Biochemist: The target is a bacterial HIT domain: MACLGCRLANGREAIHTVYEDDFVTCLLDHDPFSEGHTLIIPKRHAVEQEELDDPLAKAVMEASQIVSRAIKLLYRPDGITICQNGGVFNELTHFHLHVVPRTAERPFSEFWSAARTNPQSQQLSRTREMLSSSIAAIIACQ

The starting minibinder is: DDEVKRERAREAIEAYRRGDLEDAGRLGAIFKAMVKNYGLDPSRYLTEEEQEQLEYAADLMEEYLRRANR

The two are predicted to dock like this:
Amino acid sequence: MACLGCRLANGREAIHTVYEDDFVTCLLDHDPFSEGHTLIIPKRHAVEQEELDDPLAKAVMEASQIVSRAIKLLYRPDGITICQNGGVFNELTHFHLHVVPRTAERPFSEFWSAARTNPQSQQLSRTREMLSSSIAAIIACQ
Amino acid sequence: DDEVKRERAREAIEAYRRGDLEDAGRLGAIFKAMVKNYGLDPSRYLTEEEQEQLEYAADLMEEYLRRANR
Repeated sequence: MACLGCRLANGREAIHTVYEDDFVTCLLDHDPFSEGHTLIIPKRHAVEQEELDDPLAKAVMEASQIVSRAIKLLYRPDGITICQNGGVFNELTHFHLHVVPRTAERPFSEFWSAARTNPQSQQLSRTREMLSSSIAAIIACQ
Repeated sequence: DDEVKRERAREAIEAYRRGDLEDAGRLGAIFKAMVKNYGLDPSRYLTEEEQEQLEYAADLMEEYLRRANR
């Protein structure tokens, strides 16, 4: 498959996966706004949000709830931003939902305009271990 | 990475010792999941007493999480 998003969602290029089920793969953003910034990517190809059928849209939202609870358990952020870039702003050309840990001292405008840190691969691996374990803890309590 | 696992176990026990049961429970629940995910032997990281302390705190947090989901 030629789409990078499809390859990421189906394990062909995914590196820092924190959660996976039959419908979605959740992996760390390689250019995160903050530690734990996660992407939820459906395994079926879709570009825009309205292309998600009901089962897939449900699976995406359910995964976002699991990831959000795990982020709160692990990081105790001031809040969570959930967003999706459509059209020309979707550089992956494959639907993906951002789940972003937030603190009050960093305004949301930095998400769109500030240069981001590109953490070392070792740091992303440690974040993956922590967040995947937090997700496992959340799932065990459902 | 064994260093991450050891650090997390120490942070959880330190929270317990200072009386912060919420933090001890949060970190304990995550460590407990890590033990299961990686097939760890908890005795490599915690004394028997520390394991009991962390399990108590984690159980409180897990009960809170289950009630929050009802």

Structural biologist: Every structure and outcome here is computed rather than measured, with effects on binding inferred from how well the predicted complexes fit together.

Biochemist: What happens when the binder takes p.Ile30Leu and p.Tyr38Trp, both in its second helix?

Structural biologist: The modelled interface deteriorates sharply. Ile30 nestles among target Leu73, Leu74, Ser133 and Ser134, whereas leucine misses Ser133. Trp38 still meets target Glu129, but binder Ala33 and Met34 lose contacts. Altered side-chain shapes may unseat the helix, though either mutation could be responsible.

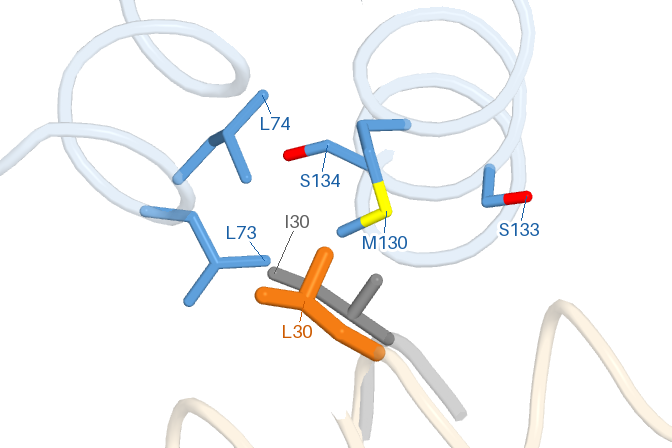
p.Ile30Leu near target Leu73, Leu74, Ser133 and Ser134, with the old side chain gray, the new one orange and target residues blue. Each close-up shows one of several predicted models, with close polar atoms joined by dashes; a bond that most other predictions lack is treated as absent in the text.

Biochemist: And p.Lys5Arg, in the first helix?

Structural biologist: This mutant is expected to be a stronger binder, and becomes the parent sequence. Both residues form a salt bridge with target Glu129, but arginine's broad guanidinium group may hold the carboxylate better. Binder Tyr38 also gains a hydrogen bond to target Ser132.

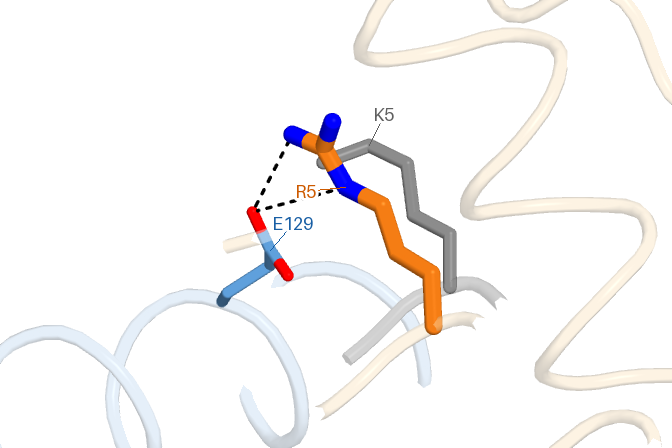
p.Lys5Arg beside target Glu129.

Biochemist: What about p.Glu3Ser, in the same helix?

Structural biologist: The modelled interaction is essentially unchanged, so the parent sequence stays. Serine gives up Glu3's salt bridge with target Arg126, but binder Glu7 forms one instead, which probably compensates.

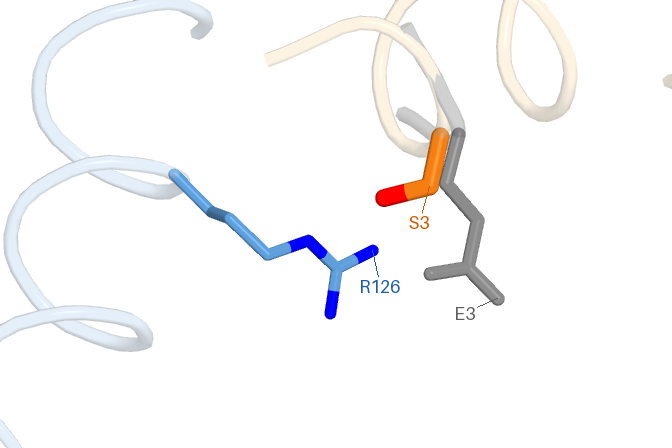
p.Glu3Ser beside target Arg126.

Biochemist: Suppose we combine p.Glu3Tyr, p.Arg5Lys and, in the third helix, p.Arg66Leu.

Structural biologist: That mutant is far less likely to bind, by the model. Tyr3 loses the bridge to target Arg126. Lys5 still pairs with target Glu129, but the hydrogen bond from binder Tyr38 disappears. Leu66, like arginine, touches target Cys141. Undoing the earlier gain probably contributes, without necessarily explaining the whole drop.

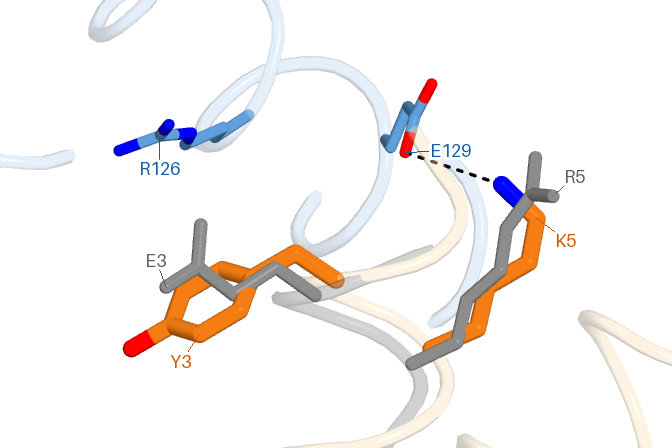
p.Arg5Lys and p.Glu3Tyr with target Arg126 and Glu129.

Biochemist: How does p.Asp23Gln fare, in the second helix?

Structural biologist: Predicted binding is about the same, and the mutation is not kept. A salt bridge to target Arg76, in a loop, becomes a hydrogen bond, so a neutral polar partner seems sufficient.

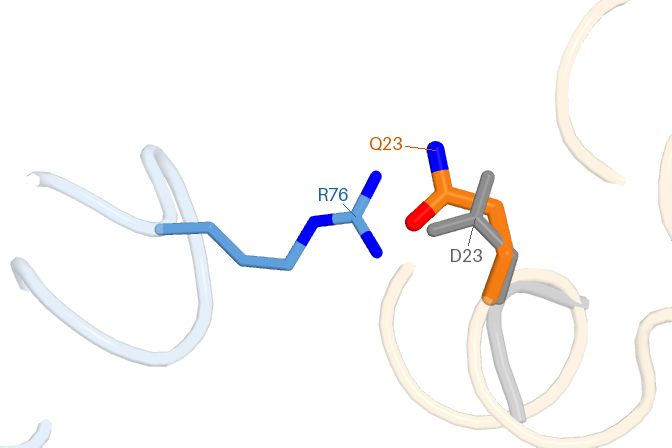
p.Asp23Gln beside target Arg76.

Biochemist: What do p.Glu62His, p.Leu65Lys and p.Asn69Val do to the third helix?

Structural biologist: The modelled interaction gets much weaker, with no reliable placement of the binder. In the parent sequence, Glu62 touches target Cys141, Leu65 rests against target Leu73, Ile138 and Cys141, and Asn69 hydrogen-bonds to target Arg69. Putting lysine's charge into that greasy patch is a plausible cause, but is not isolated here.

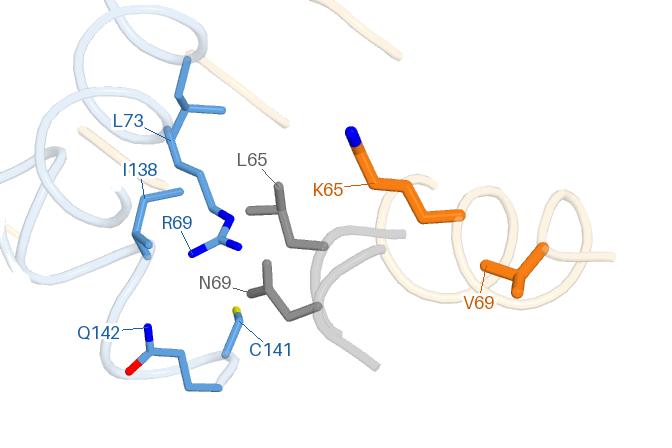
p.Asn69Val and p.Leu65Lys, overlaid on the parent sequence's pose, with target Arg69, Leu73, Ile138 and Cys141.

Biochemist: And p.Met34Phe, p.Met61Phe and p.Asn69Arg together?

Structural biologist: Expect a much weaker binder. Phe34, in the second helix, adds target Glu129 to its contact with Ser133, and Phe61, in the third, meets target Leu73 more fully. However, the binder's new Arg69 trades a hydrogen bond for a position against the target's own Arg69, and binder Arg26 loses its bond to the backbone of target Leu74. Charge repulsion or aromatic crowding could outweigh the added packing.

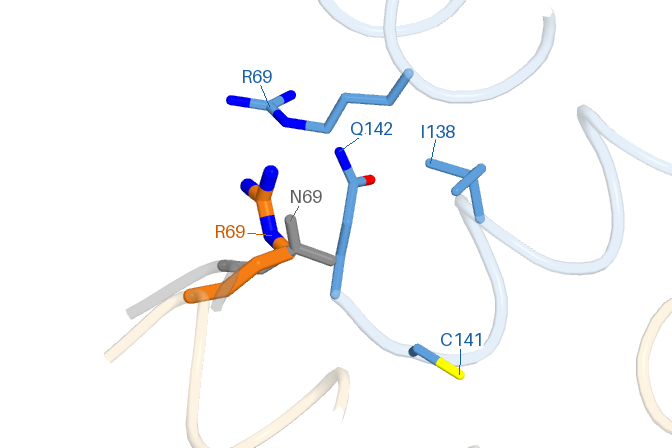
p.Asn69Arg with target Arg69, Ile138, Cys141 and Gln142.

Biochemist: What does p.Leu65Ser do alone?

Structural biologist: The modelled interface deteriorates greatly. Small, polar serine keeps none of leucine's contacts with target Leu73, Ile138 and Cys141, and binder Arg66 and Asn69 lose their partners too. Leu65 appears to be a hydrophobic anchor for this end of the helix.

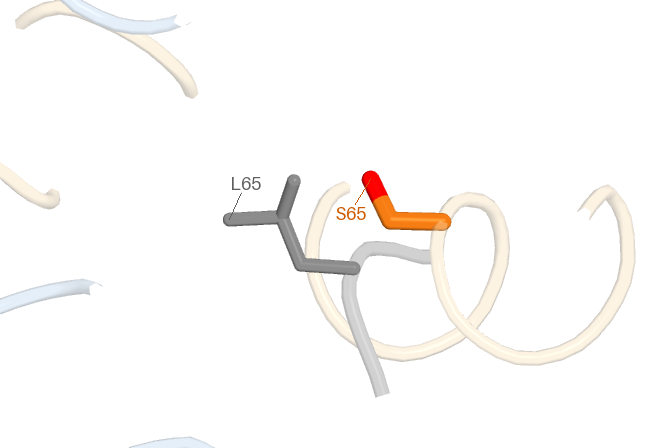
p.Leu65Ser, with the old binder overlaid on the new pose and no target residue near enough to draw.

Biochemist: Take p.Asp1Tyr, p.Arg8Phe and p.Arg26Asp.

Structural biologist: Binding becomes far less likely, by the model, which finds no convincing arrangement. In the parent sequence, terminal Asp1 pairs with target Arg126 and bonds to Glu129, while Arg8 only grazes target Met130. Arg26, in the second helix, hydrogen-bonds to the backbone of target Leu73 and Leu74. Aspartate cannot donate those bonds, which may matter most, though three residues change together.

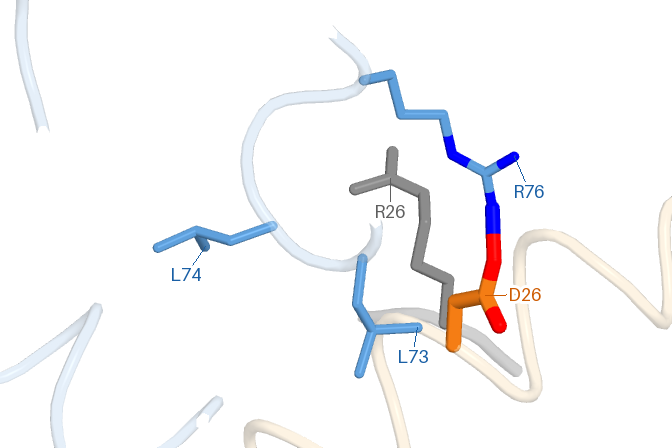
p.Arg26Asp with target Leu73, Leu74 and Arg76.

Biochemist: How about p.Ala33Gly with p.Asn69Met?

Structural biologist: The modelled interface improves, and both mutations enter the parent sequence. Methionine replaces the hydrogen bond to target Arg69 with packing against that residue, Ile138, Cys141 and Gln142, plausibly extending the hydrophobic anchor. Gly33 only brushes target Ser133, Ala136 and Ala137, where alanine sat snugly, while binder Asn37 gains a bond to the backbone of target Ser132. Either mutation could supply the benefit.

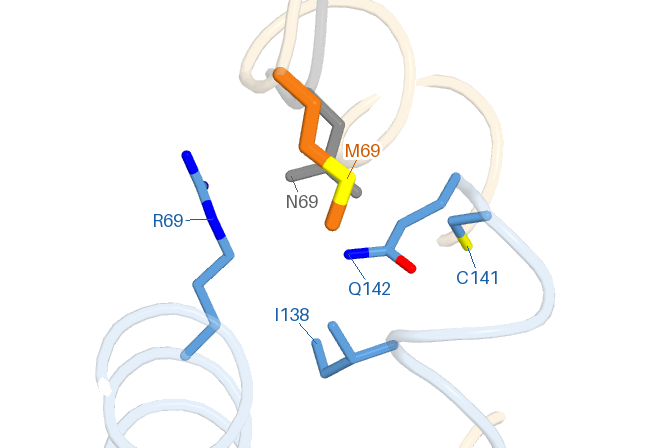
p.Asn69Met with target Arg69, Ile138, Cys141 and Gln142.

Biochemist: What comes of p.Arg26Leu by itself?

Structural biologist: A far weaker binder is expected, and its position becomes uncertain. Arginine lies along target Leu73 and Arg76 while bonding to the backbone of Leu73 and Leu74. Leucine offers nonpolar surface but no side-chain donors, suggesting that those bonds more than repay the like charge near target Arg76.

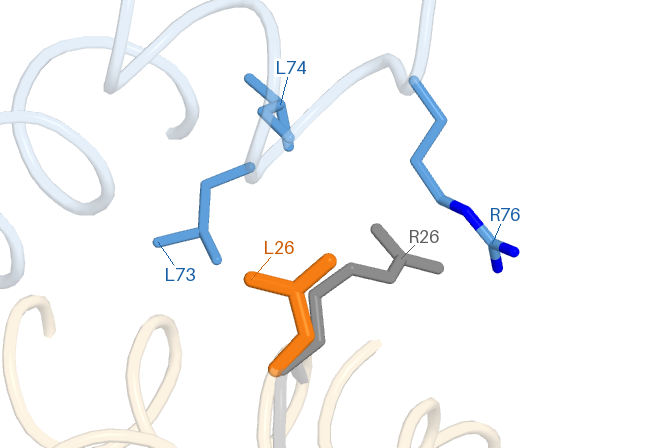
p.Arg26Leu, overlaid on the parent sequence's pose, with target Leu73, Leu74 and Arg76.

Biochemist: And p.Val4Tyr, p.Ala68Asp and p.Arg70Gln?

Structural biologist: The modelled interaction gets stronger, so all three are carried forward. In the first helix, Tyr4 keeps valine's partners, target Arg126 and Met130, perhaps covering them better with its ring. In the third, Asp68 makes a salt bridge to target Arg69 where alanine had no lasting contact. The binder's terminal residue 70 engages nothing either way, and its Asp1 loses a backbone bond to target Glu129. The individual contributions remain unresolved.

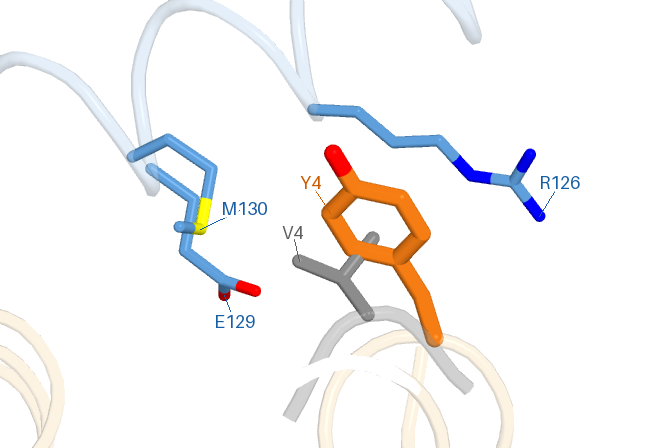
p.Val4Tyr with target Arg126, Glu129 and Met130.

Biochemist: What is the effect of p.Tyr4Ala, p.Ile30Val and p.Leu65Ala?

Structural biologist: The modelled interface deteriorates badly. Ala4 loses target Met130, Val30 loses target Ser133, and Ala65 no longer reaches target Leu73 or Cys141. Binder Met61, Arg66 and Met69 also shed contacts. Shrinking a side chain in every helix probably leaves gaps, and the result fits the earlier serine at 65.

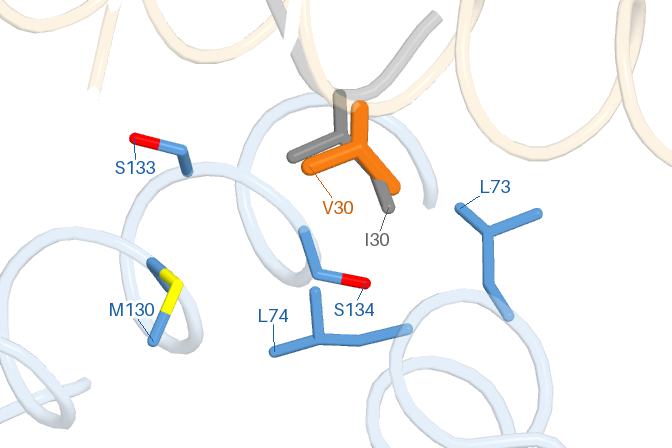
p.Ile30Val with target Leu73, Leu74, Ser133 and Ser134.

Biochemist: Consider p.Arg5Tyr, p.Arg26Lys and p.Asn37Tyr.

Structural biologist: By the model, this mutant is much less likely to bind, and it has no dependable docking position. The replaced residues supply the salt bridge to target Glu129 and hydrogen bonds to the target backbone at Leu73, Leu74 and Ser132. Disturbing all three polar attachments may be too much, but their shares cannot be separated.

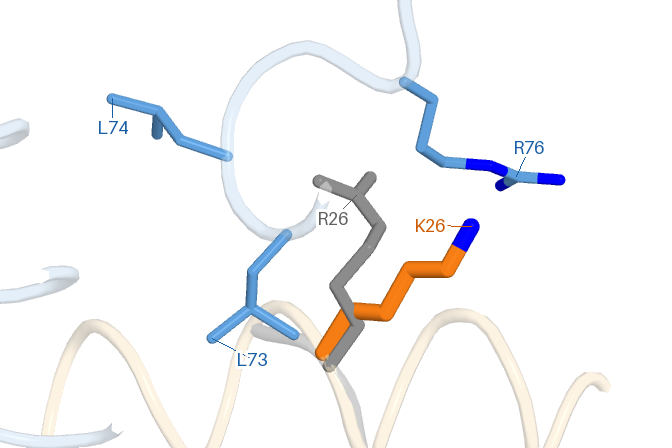
p.Arg26Lys, overlaid on the parent sequence's pose, with target Leu73, Leu74 and Arg76.

Biochemist: What about p.Arg5Gly with p.Arg66Tyr?

Structural biologist: The modelled interaction weakens drastically, leaving the binder's placement in doubt. Glycine cannot bridge to target Glu129 and may loosen the first helix, while tyrosine substitutes a rigid ring for the flexible chain touching target Cys141. Either could hurt.

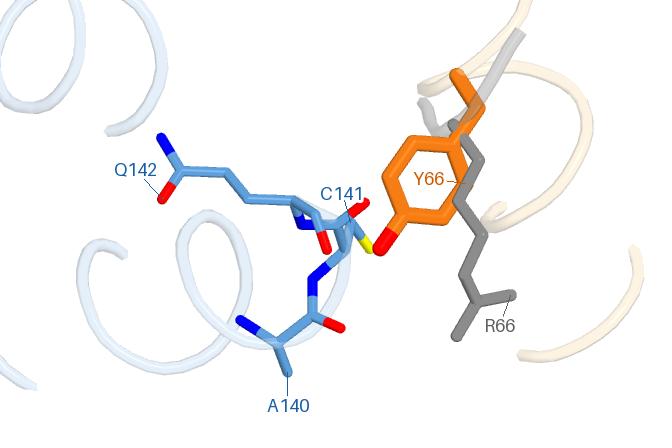
p.Arg66Tyr, overlaid on the parent sequence's pose, with target Ala140, Cys141 and Gln142.

Biochemist: And p.Asp1Ala with p.Arg66Leu?

Structural biologist: This pair is expected to give a much weaker binder. Ala1 loses the salt bridge and packing with target Arg126, Leu66 only skims target Cys141, and binder Met69 loses target Ile138. Both ends of the binder seem to loosen, so neither mutation alone takes the blame.

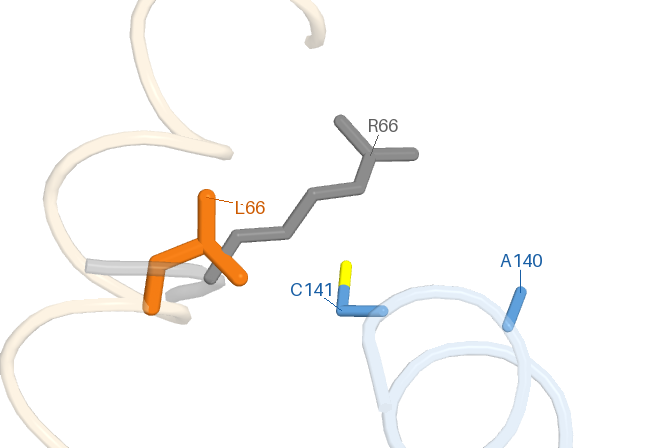
p.Arg66Leu with target Ala140 and Cys141.

Biochemist: How do p.Arg26Lys and p.Glu62Asn fare together?

Structural biologist: The modelled interface gets far worse. Lysine still touches target Leu73 and keeps a positive charge near Arg76, but loses both backbone bonds. Asn62 retains target Cys141, while binder Met61 and Leu65 slip off target Leu73. The second mutation may contribute, but charge alone apparently cannot replace arginine's forked hydrogen-bonding group.

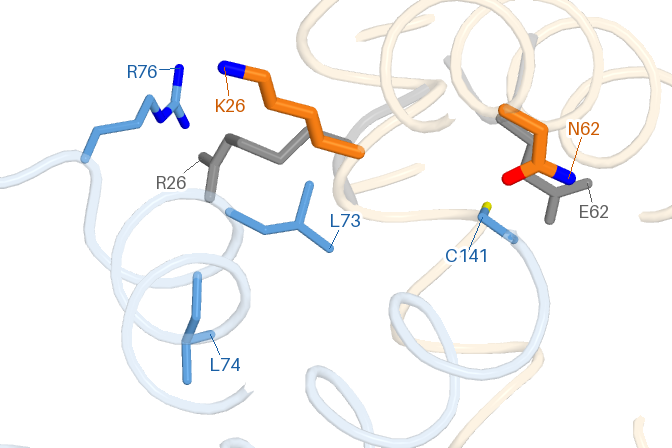
p.Arg26Lys and p.Glu62Asn with target Leu73, Leu74, Arg76 and Cys141.

Biochemist: What does p.Asp1Glu do?

Structural biologist: The modelled interaction holds about level, and the parent sequence stands. Glutamate keeps the charge but makes no steady contact with target Arg126. That bridge therefore seems dispensable, which shifts some suspicion toward p.Arg66Leu in the mutant that paired it with p.Asp1Ala.

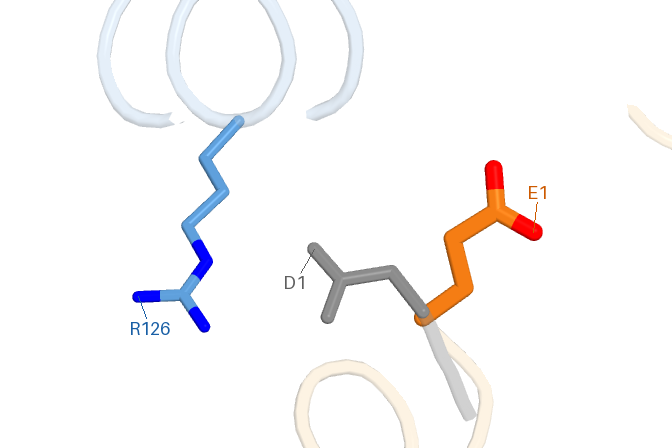
p.Asp1Glu beside target Arg126.

Biochemist: And p.Tyr38Phe with p.Asp68Glu?

Structural biologist: This mutant is about equally likely to bind, by the model, and is not adopted. Phe38 stays against target Glu129 but loses the hydroxyl's bonds to target Arg128 and Ser132. Glu68 only grazes target Arg69, and binder Leu65 loses target Leu73. The contacts don't explain why these losses cost so little, but they caution against crediting earlier gains to those polar bonds.

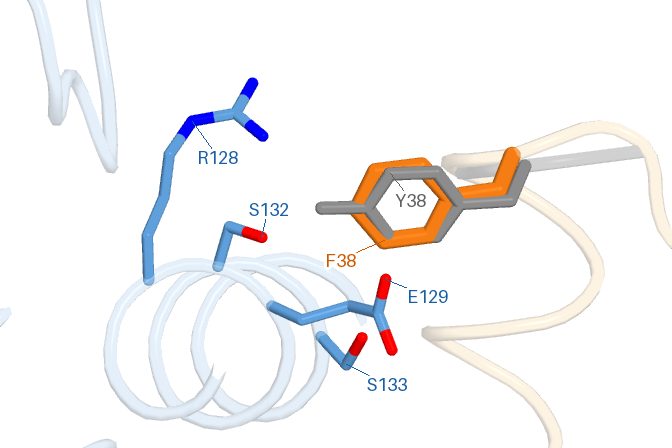
p.Tyr38Phe with target Arg128, Glu129, Ser132 and Ser133.

Biochemist: Which sequence is best overall?

Structural biologist: The one carrying p.Val4Tyr, p.Lys5Arg, p.Ala33Gly, p.Ala68Asp, p.Asn69Met and p.Arg70Gln. Its interface is confidently predicted, and it is expected to be a far stronger binder than the starting design.

Its sequence is: DDEYRRERAREAIEAYRRGDLEDAGRLGAIFKGMVKNYGLDPSRYLTEEEQEQLEYAADLMEEYLRRDMQ

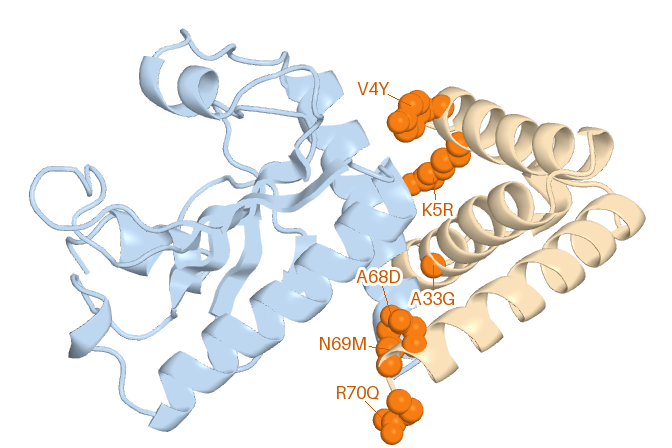
The whole final complex, with the target pale blue, the binder pale orange and side chains that differ from the start as orange spheres.

Biochemist: So what does this target want from a binder?

Structural biologist: The predictions favor three features, each supported by a single mutation: Arg26 bonding to the backbone of target Leu73 and Leu74, hydrophobic Leu65 against target Leu73 and Cys141, and arginine over lysine at binder position 5, facing target Glu129.

On the less certain evidence of combined mutations, they favor binder Ile30 between the target's helices, Tyr4 over target Arg126 and Met130, Met69 against target Ile138 and Cys141, and Arg66 beside target Cys141. Binder positions 1, 3 and 23 tolerate some polar substitutions, and phenylalanine appears adequate at 38.

The predictions argue against replacing binder Arg26, making position 65 small or charged, and, more tentatively, reshaping Ile30 or placing a positive charge against target Arg69.